Minibinder design against a dienelactone hydrolase domain-containing protein from Alphaproteobacteria

Target sequence: MTVRTCFVGFQTASGLTLAGKLSIPAEAANAPAVLICHGSDGVDGRGDYYSGQLNTAGIVTLEVDMWSARGTARGAAARPRTPIETLDDAFSAKAFLAAQPEVNPDCIGIMGFSWGGVVTLLSATSEAVSRHSATPFRAHVANYPVVWAYEVVPGLSLQGLTGAPILIQCGDADAYDDPDGLDQLMARLPEASRRLIQTVIYPGAGHGFDRDLPPQTINDPFAHKGQGGPVLMQFDPVAAKSAQLAAVAFFSLTLRPPSGEQNGRETGPRRRLNDRPAGQAKGRPPSGRRPKR

Starting binder: MDEDEIMWELLKILLKLERRLARAAKDGEVDEEEIEEDEEEFLELLAELAEEYDEELAEIAEKIFETILKAIKEAAEKKGKK

Computed backbone of the complex, before any changes:
Amino acid sequence: MTVRTCFVGFQTASGLTLAGKLSIPAEAANAPAVLICHGSDGVDGRGDYYSGQLNTAGIVTLEVDMWSARGTARGAAARPRTPIETLDDAFSAKAFLAAQPEVNPDCIGIMGFSWGGVVTLLSATSEAVSRHSATPFRAHVANYPVVWAYEVVPGLSLQGLTGAPILIQCGDADAYDDPDGLDQLMARLPEASRRLIQTVIYPGAGHGFDRDLPPQTINDPFAHKGQGGPVLMQFDPVAAKSAQLAAVAFFSLTLRPPSGEQNGRETGPRRRLNDRPAGQAKGRPPSGRRPKR
Amino acid sequence: MDEDEIMWELLKILLKLERRLARAAKDGEVDEEEIEEDEEEFLELLAELAEEYDEELAEIAEKIFETILKAIKEAAEKKGKK
């Protein structure tokens, strides 16, 4: 399978010109897309790790570079104060993806890691969508998004979600959180929010487990449940592979037009077939449609 | 079940299998009875999705399921477990 990769620029609503890496499978036509949001260290091989497999699954990807336009290239000391400040980047990148001719604008998801994971979860809230005059992402995958902070730190609330599905992936050795921190978060959320969220916990994995670089100790003020301090980031190839497959599975099954009226049945156009003329000949064995019953 | 409910249940099974993959790759532990139970439930949901709603989506879900099962088997063989 051939993938076309190019570097693009687009404007945010706040006036920044952001760069990104856009990757389009050659047969993409009316295809789903995923925005990828990096962590505090900026673009590093994690985006390519997920985009490669997403592209193989027929999904267009855009990794946004949130730091270069701000003149920042380093971790916590150089970044904006909170991930809330980069939500505008994510929604502007969504609008860019929606404008691409190969992309179905109703099937744009978001994923991110650490800082980008927080952006991902906050983008799933009705408040964030409304504040940015945006449309919701269709699905969300957040990796190690600092789970202790939600419903605790002002501005980090997951009350009032848009209704789109969410996957959260964490390791139980992540020094930002307690080992059961993701379970604690789920227990704090109302039922209406929990029903939209699936979770995976990877035994022994720490923060940044999918970052294939030499081990690195970072210092971050949100580490250790907000006490700050050192965090070991160490690649865990087992957890990384499982998280990659989980993200691809999640997006492959969720990045479709919302069904809204399924009653059970019917509808679809028959299954809401996109009438894609070329590119990928989907073996649309049945176009029918229409079930009865 | 409606289409969204079926899809959500399929995702739960796939994510359970991802956890099983991580375990198989780390220590070779594979509980074949649990996998057979997951497969049986998955196939029932796939059949309903394909027959009542969206055969193409069911084919995608099936391919993902097979990919994860193959990965579990390979991980267990690499560790020397059955």

Every structure and every effect on binding described here is computed, not measured.

1. L14W is predicted to bind far worse than the starting design, which remains the incumbent, the best design so far. Leu14, on the binder's first helix, only grazes target Ala249 and Leu253. With tryptophan there, no reliable complex emerges. The likely reading is that a lightly touching side chain need not have room to grow, and the bulky indole does not fit.

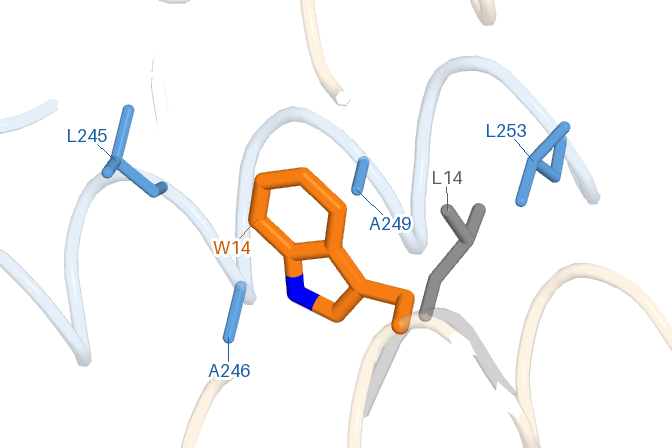
L14W near target Leu245, Ala246, Ala249 and Leu253, with the old side chain gray, the new one orange and target residues blue. Here and below, any dashes link polar atoms that lie close in one sampled model; a bond that most other predictions lack is treated as absent in the text.

2. L21K is computed to be unfavorable and is dropped. Leu21, further along helix 1, brushes target Ser242 and Leu245. Lysine rests against Ser242, and the binder shifts so that its Ala22 meets target Tyr202. These gains may not repay placing a charge near target Leu245 and Lys241 without a salt bridge.

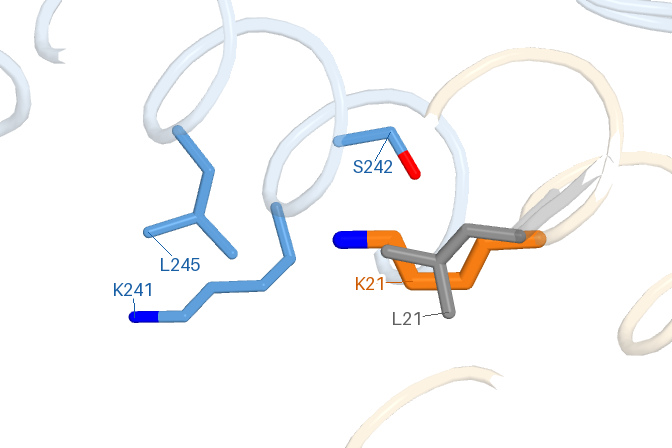
L21K beside target Lys241, Ser242 and Leu245.

3. E3D leaves predicted binding about the same, so the incumbent stands. Glu3, at the start of helix 1, lies against target Arg256 and forms a salt bridge with it. The shorter aspartate loses both interactions and just reaches target Ser259. The bridge appears dispensable, perhaps because binder Asp4 also pairs with Arg256.

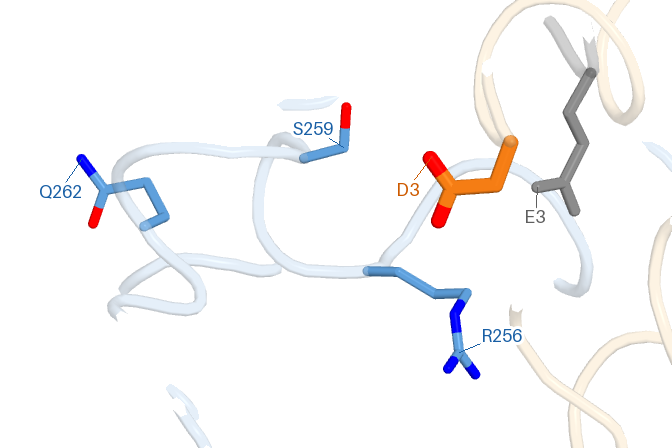
E3D with target Arg256, Ser259 and Gln262.

4. I64S is predicted to bind better and becomes the incumbent. Ile64, on helix 3, sits against target Ala249 and Leu253, whereas serine only skims Ala249. As the binder resettles, its Ile60 meets target Ser252 and its Ile68 meets target Leu245, while its Glu3 stops leaning on Arg256. Removing the branched isoleucine may let helix 3 seat better, with neighbors supplying the packing.

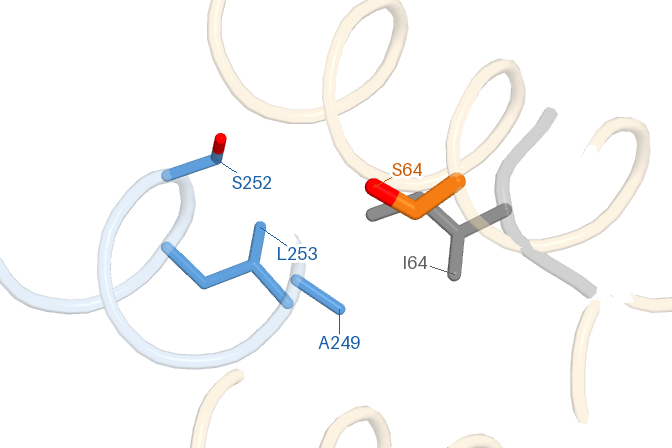
I64S facing target Ala249, Ser252 and Leu253.

5. E39K is computed to be neutral and is not kept. Neither glutamate nor lysine at this helix 2 position holds a lasting contact with the target, which probably explains why reversing the charge matters so little. The pose moves and binder Ile68 leaves target Leu245, at no evident cost.

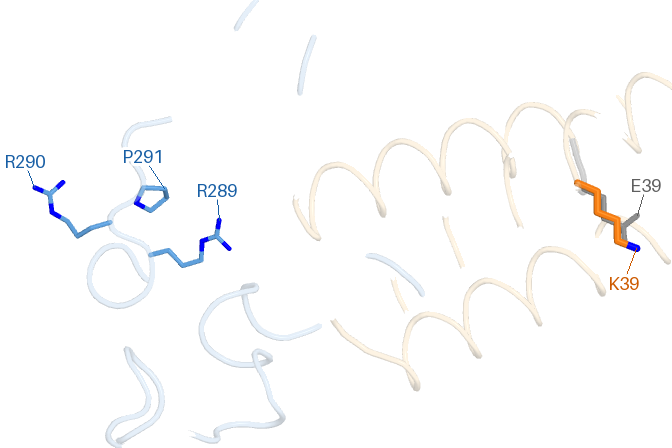
E39K shown with target Arg289, Arg290 and Pro291.

6. With L57E, the design is predicted to bind worse, and the incumbent stays. Leu57, on helix 3, nestles against target Leu253 and Arg256. Glutamate trades that packing for a salt bridge to Arg256. In the shifted pose, binder Met7 reaches Arg256, but binder Trp8 loses target Phe250. An ion pair seems a poor substitute for nonpolar cover over Leu253.

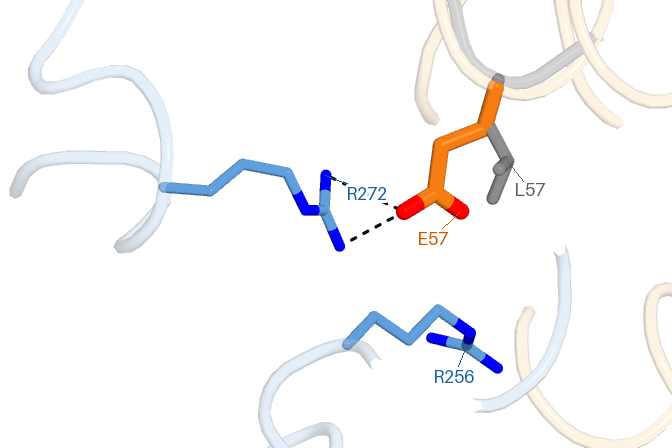
L57E with target Arg256 and Arg272, the old binder overlaid on the new pose.

7. E39Q makes no real difference to predicted binding and is set aside. Glutamine, like the glutamate it replaces, finds no steady partner on the target. With acidic, basic and neutral side chains faring alike, this helix 2 position looks indifferent to charge.

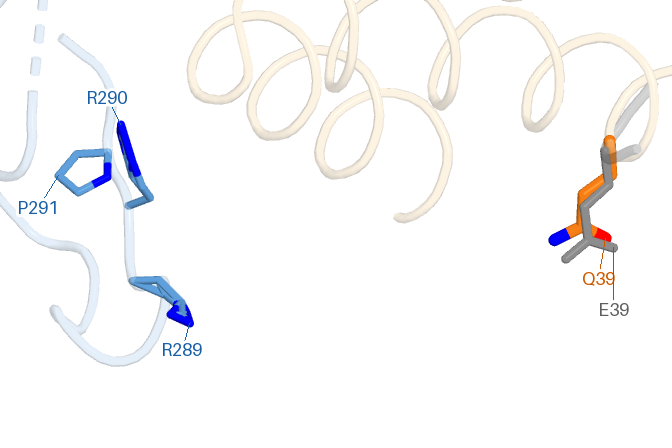
E39Q shown with target Arg289, Arg290 and Pro291.

8. L11A is computed to be strongly unfavorable and is discarded. Leu11, on helix 1, presses against target Phe250 and Leu253, and the alanine variant yields no dependable binding pose. Cutting the side chain to a methyl group presumably leaves a cavity at the hydrophobic center of the interface.

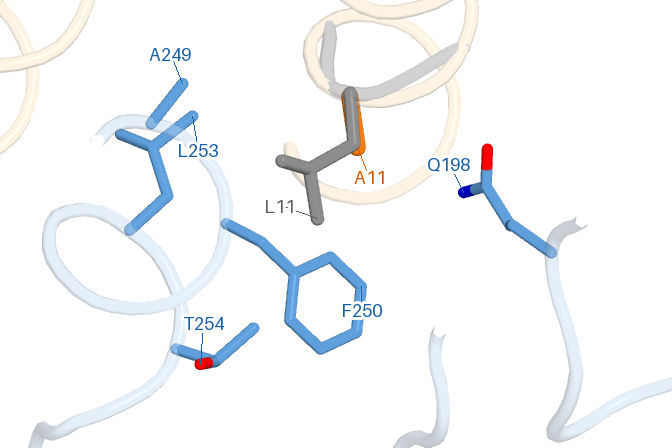
L11A near target Gln198, Ala249, Phe250, Leu253 and Thr254, the variant overlaid on the earlier design's pose.

9. The A25G variant is predicted to bind better and takes over as incumbent. Ala25, late in helix 1, rests on target Val238, which glycine hardly reaches. The binder shifts and its Ala22 gains contact with target Tyr202. Glycine usually costs helix stability, but here losing the methyl may let this end of the helix settle against the target.

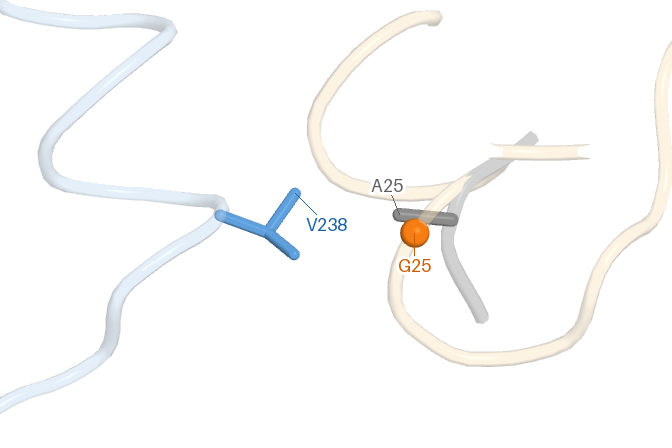
A25G next to target Val238.

10. M7V is computed to be favorable and is carried forward. Met7, on helix 1, touches target Leu253 and Thr254; valine keeps only Leu253, in an adjusted pose. The contacts alone do not explain the gain, though a compact side chain may cover Leu253 with less loss of freedom than flexible methionine.

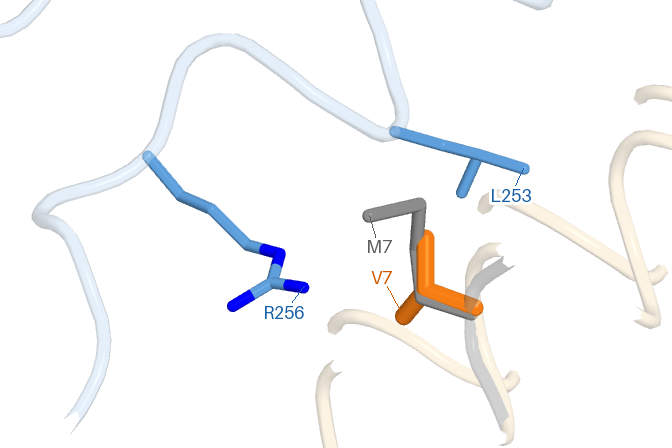
M7V with target Leu253 and Arg256, the old binder overlaid on the new pose.

11. S64F is predicted to bind about as well as the incumbent, so serine stays. Where Ser64 skims target Ala249, phenylalanine spreads from helix 3 over target Val248, Ala249 and Ser252. The added contact brings no advantage, but the ring is tolerated. Isoleucine's drawback here is therefore more plausibly its shape than its size.

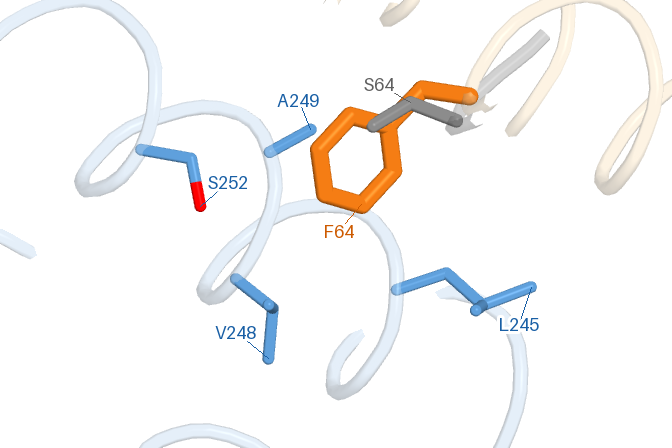
S64F facing target Leu245, Val248, Ala249 and Ser252.

12. For K26R, the computed effect is negligible, and lysine is retained. Lys26, at the end of helix 1, forms a salt bridge with target Asp236. Arginine instead donates a hydrogen bond to the backbone of target Pro203, in a loop. One polar contact apparently replaces another of similar worth.

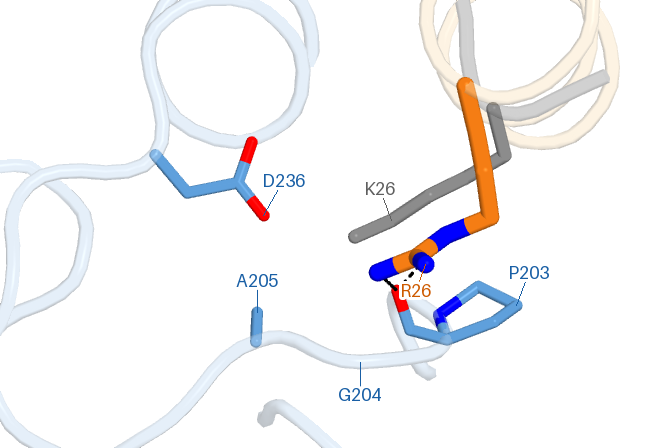
K26R with target Pro203, Gly204, Ala205 and Asp236.

13. E40Q leaves predicted binding essentially unchanged and is not adopted. Position 40, on helix 2, has no persistent target contact with either side chain, so removing its charge probably has little to act on. The pose shifts and binder Glu3 meets target Ser259, without apparent benefit.

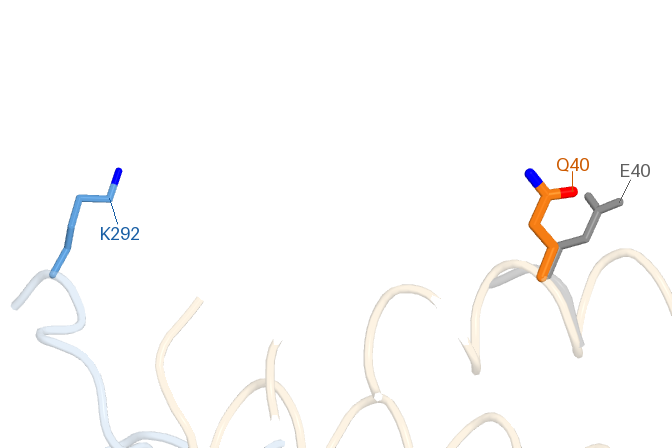
E40Q shown with target Lys292.

14. E18A is predicted to bind better, giving a new incumbent. Glu18, on helix 1, lies against target Ser242, Leu245 and Ala246 and hydrogen-bonds to the Ala246 backbone. With alanine, a backbone hydrogen bond to Ser242 takes their place. Binder Leu21 also gains target Lys241, and binder Ile60 gains target Leu253. A carboxylate is costly to strip of water on a largely nonpolar surface, so removing it plausibly helps and allows a snugger fit.

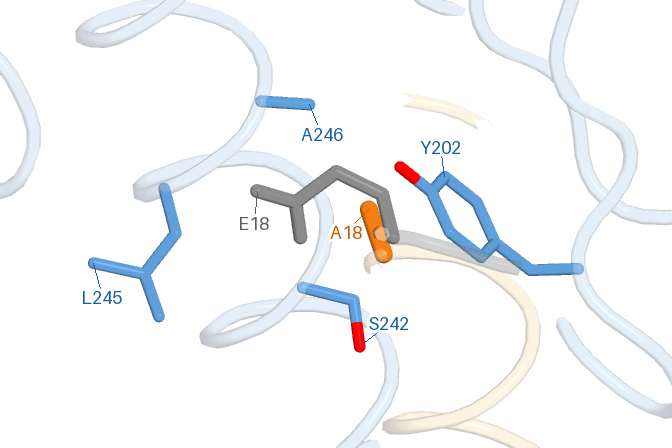
E18A facing target Tyr202, Ser242, Leu245 and Ala246.

15. A71E is computed to be neither favorable nor unfavorable, and alanine remains. Ala71, on helix 3, makes glancing contact with target Leu245. Glutamate lies more fully against that leucine, while binder Lys26 loses the hydrogen bond it makes in the incumbent to the target Pro203 backbone. This position may be exposed enough to leave the charge in water.

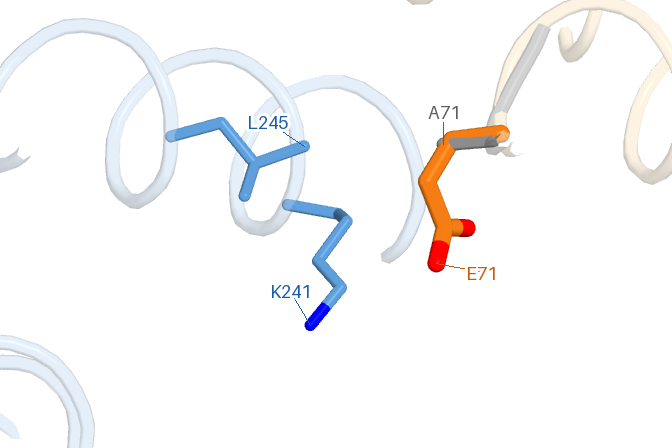
A71E beside target Lys241 and Leu245.

16. S64F, now on an incumbent that carries Ala18, is again predicted to bind about the same and is not kept. Phenylalanine once more extends serine's slight contact with target Ala249 to cover Val248, Ala249 and Ser252. However, binder Ile60 loses Ser252, binder Leu21 loses target Lys241, and binder Lys26 switches from target Pro203 to Asp236. The ring seems to redistribute contact without improving the fit.

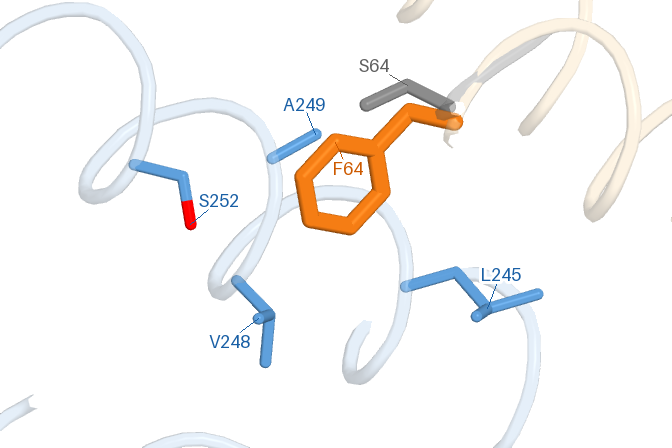
S64F facing target Leu245, Val248, Ala249 and Ser252.

17. R19H is computed to be neutral, so arginine stays. Arg19, on helix 1, hydrogen-bonds to the backbone of Ile201 in a target strand. Histidine gives up that bond and leans on target Pro203, while binder Lys26 moves from Pro203 to a salt bridge with target Asp236. These exchanges appear to balance.

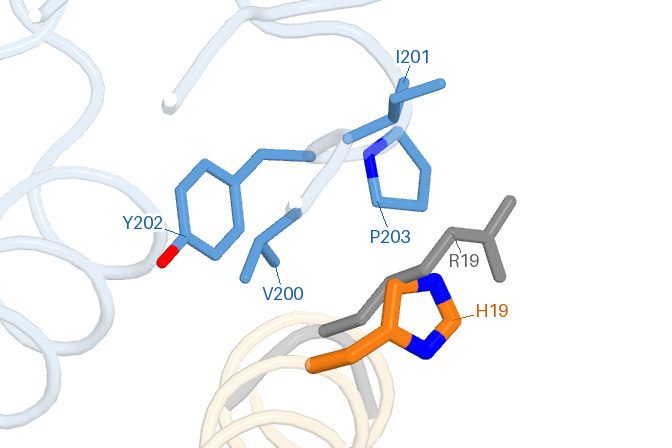
R19H with target Val200, Ile201, Tyr202 and Pro203.

The best design overall carries M7V+E18A+A25G+I64S and is predicted to bind far better than the starting design, with a confidently modelled interface.

Final binder: MDEDEIVWELLKILLKLARRLARAGKDGEVDEEEIEEDEEEFLELLAELAEEYDEELAEIAEKSFETILKAIKEAAEKKGKK

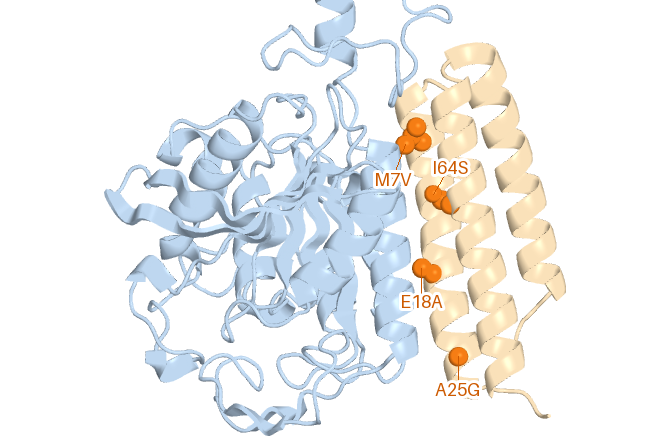
The final complex, with the target pale blue, the binder pale orange and side chains that differ from the start as orange spheres.

The predictions favor a binder that lays hydrophobic side chains along the target helix bearing Leu245, Ala246, Ala249, Phe250 and Leu253, and along the neighboring strand. Binder Leu11 needs its bulk against Phe250 and Leu253, with binder Val7, Leu57, Ile60 and Ala61 surrounding Leu253 and binder Ile68 covering Leu245. Binder Trp8 and Leu15 span from that helix to the strand around target Gln198, although neither is tested by substitution. Binder Asp4, Arg19 and Lys26 add polar contacts at the edges, to target Arg256, Ile201 and Pro203 respectively.

The predictions also favor compact residues at binder positions 7, 18 and 25, and serine or phenylalanine over isoleucine at 64. They disfavor tryptophan at 14, alanine at 11, and the charged replacements tried for the leucines at 21 and 57, even when a salt bridge results. The substitutions tried at binder positions 3, 19, 26, 39, 40 and 71 matter little. In these models, the target rewards a well-seated nonpolar face more than additional contacts.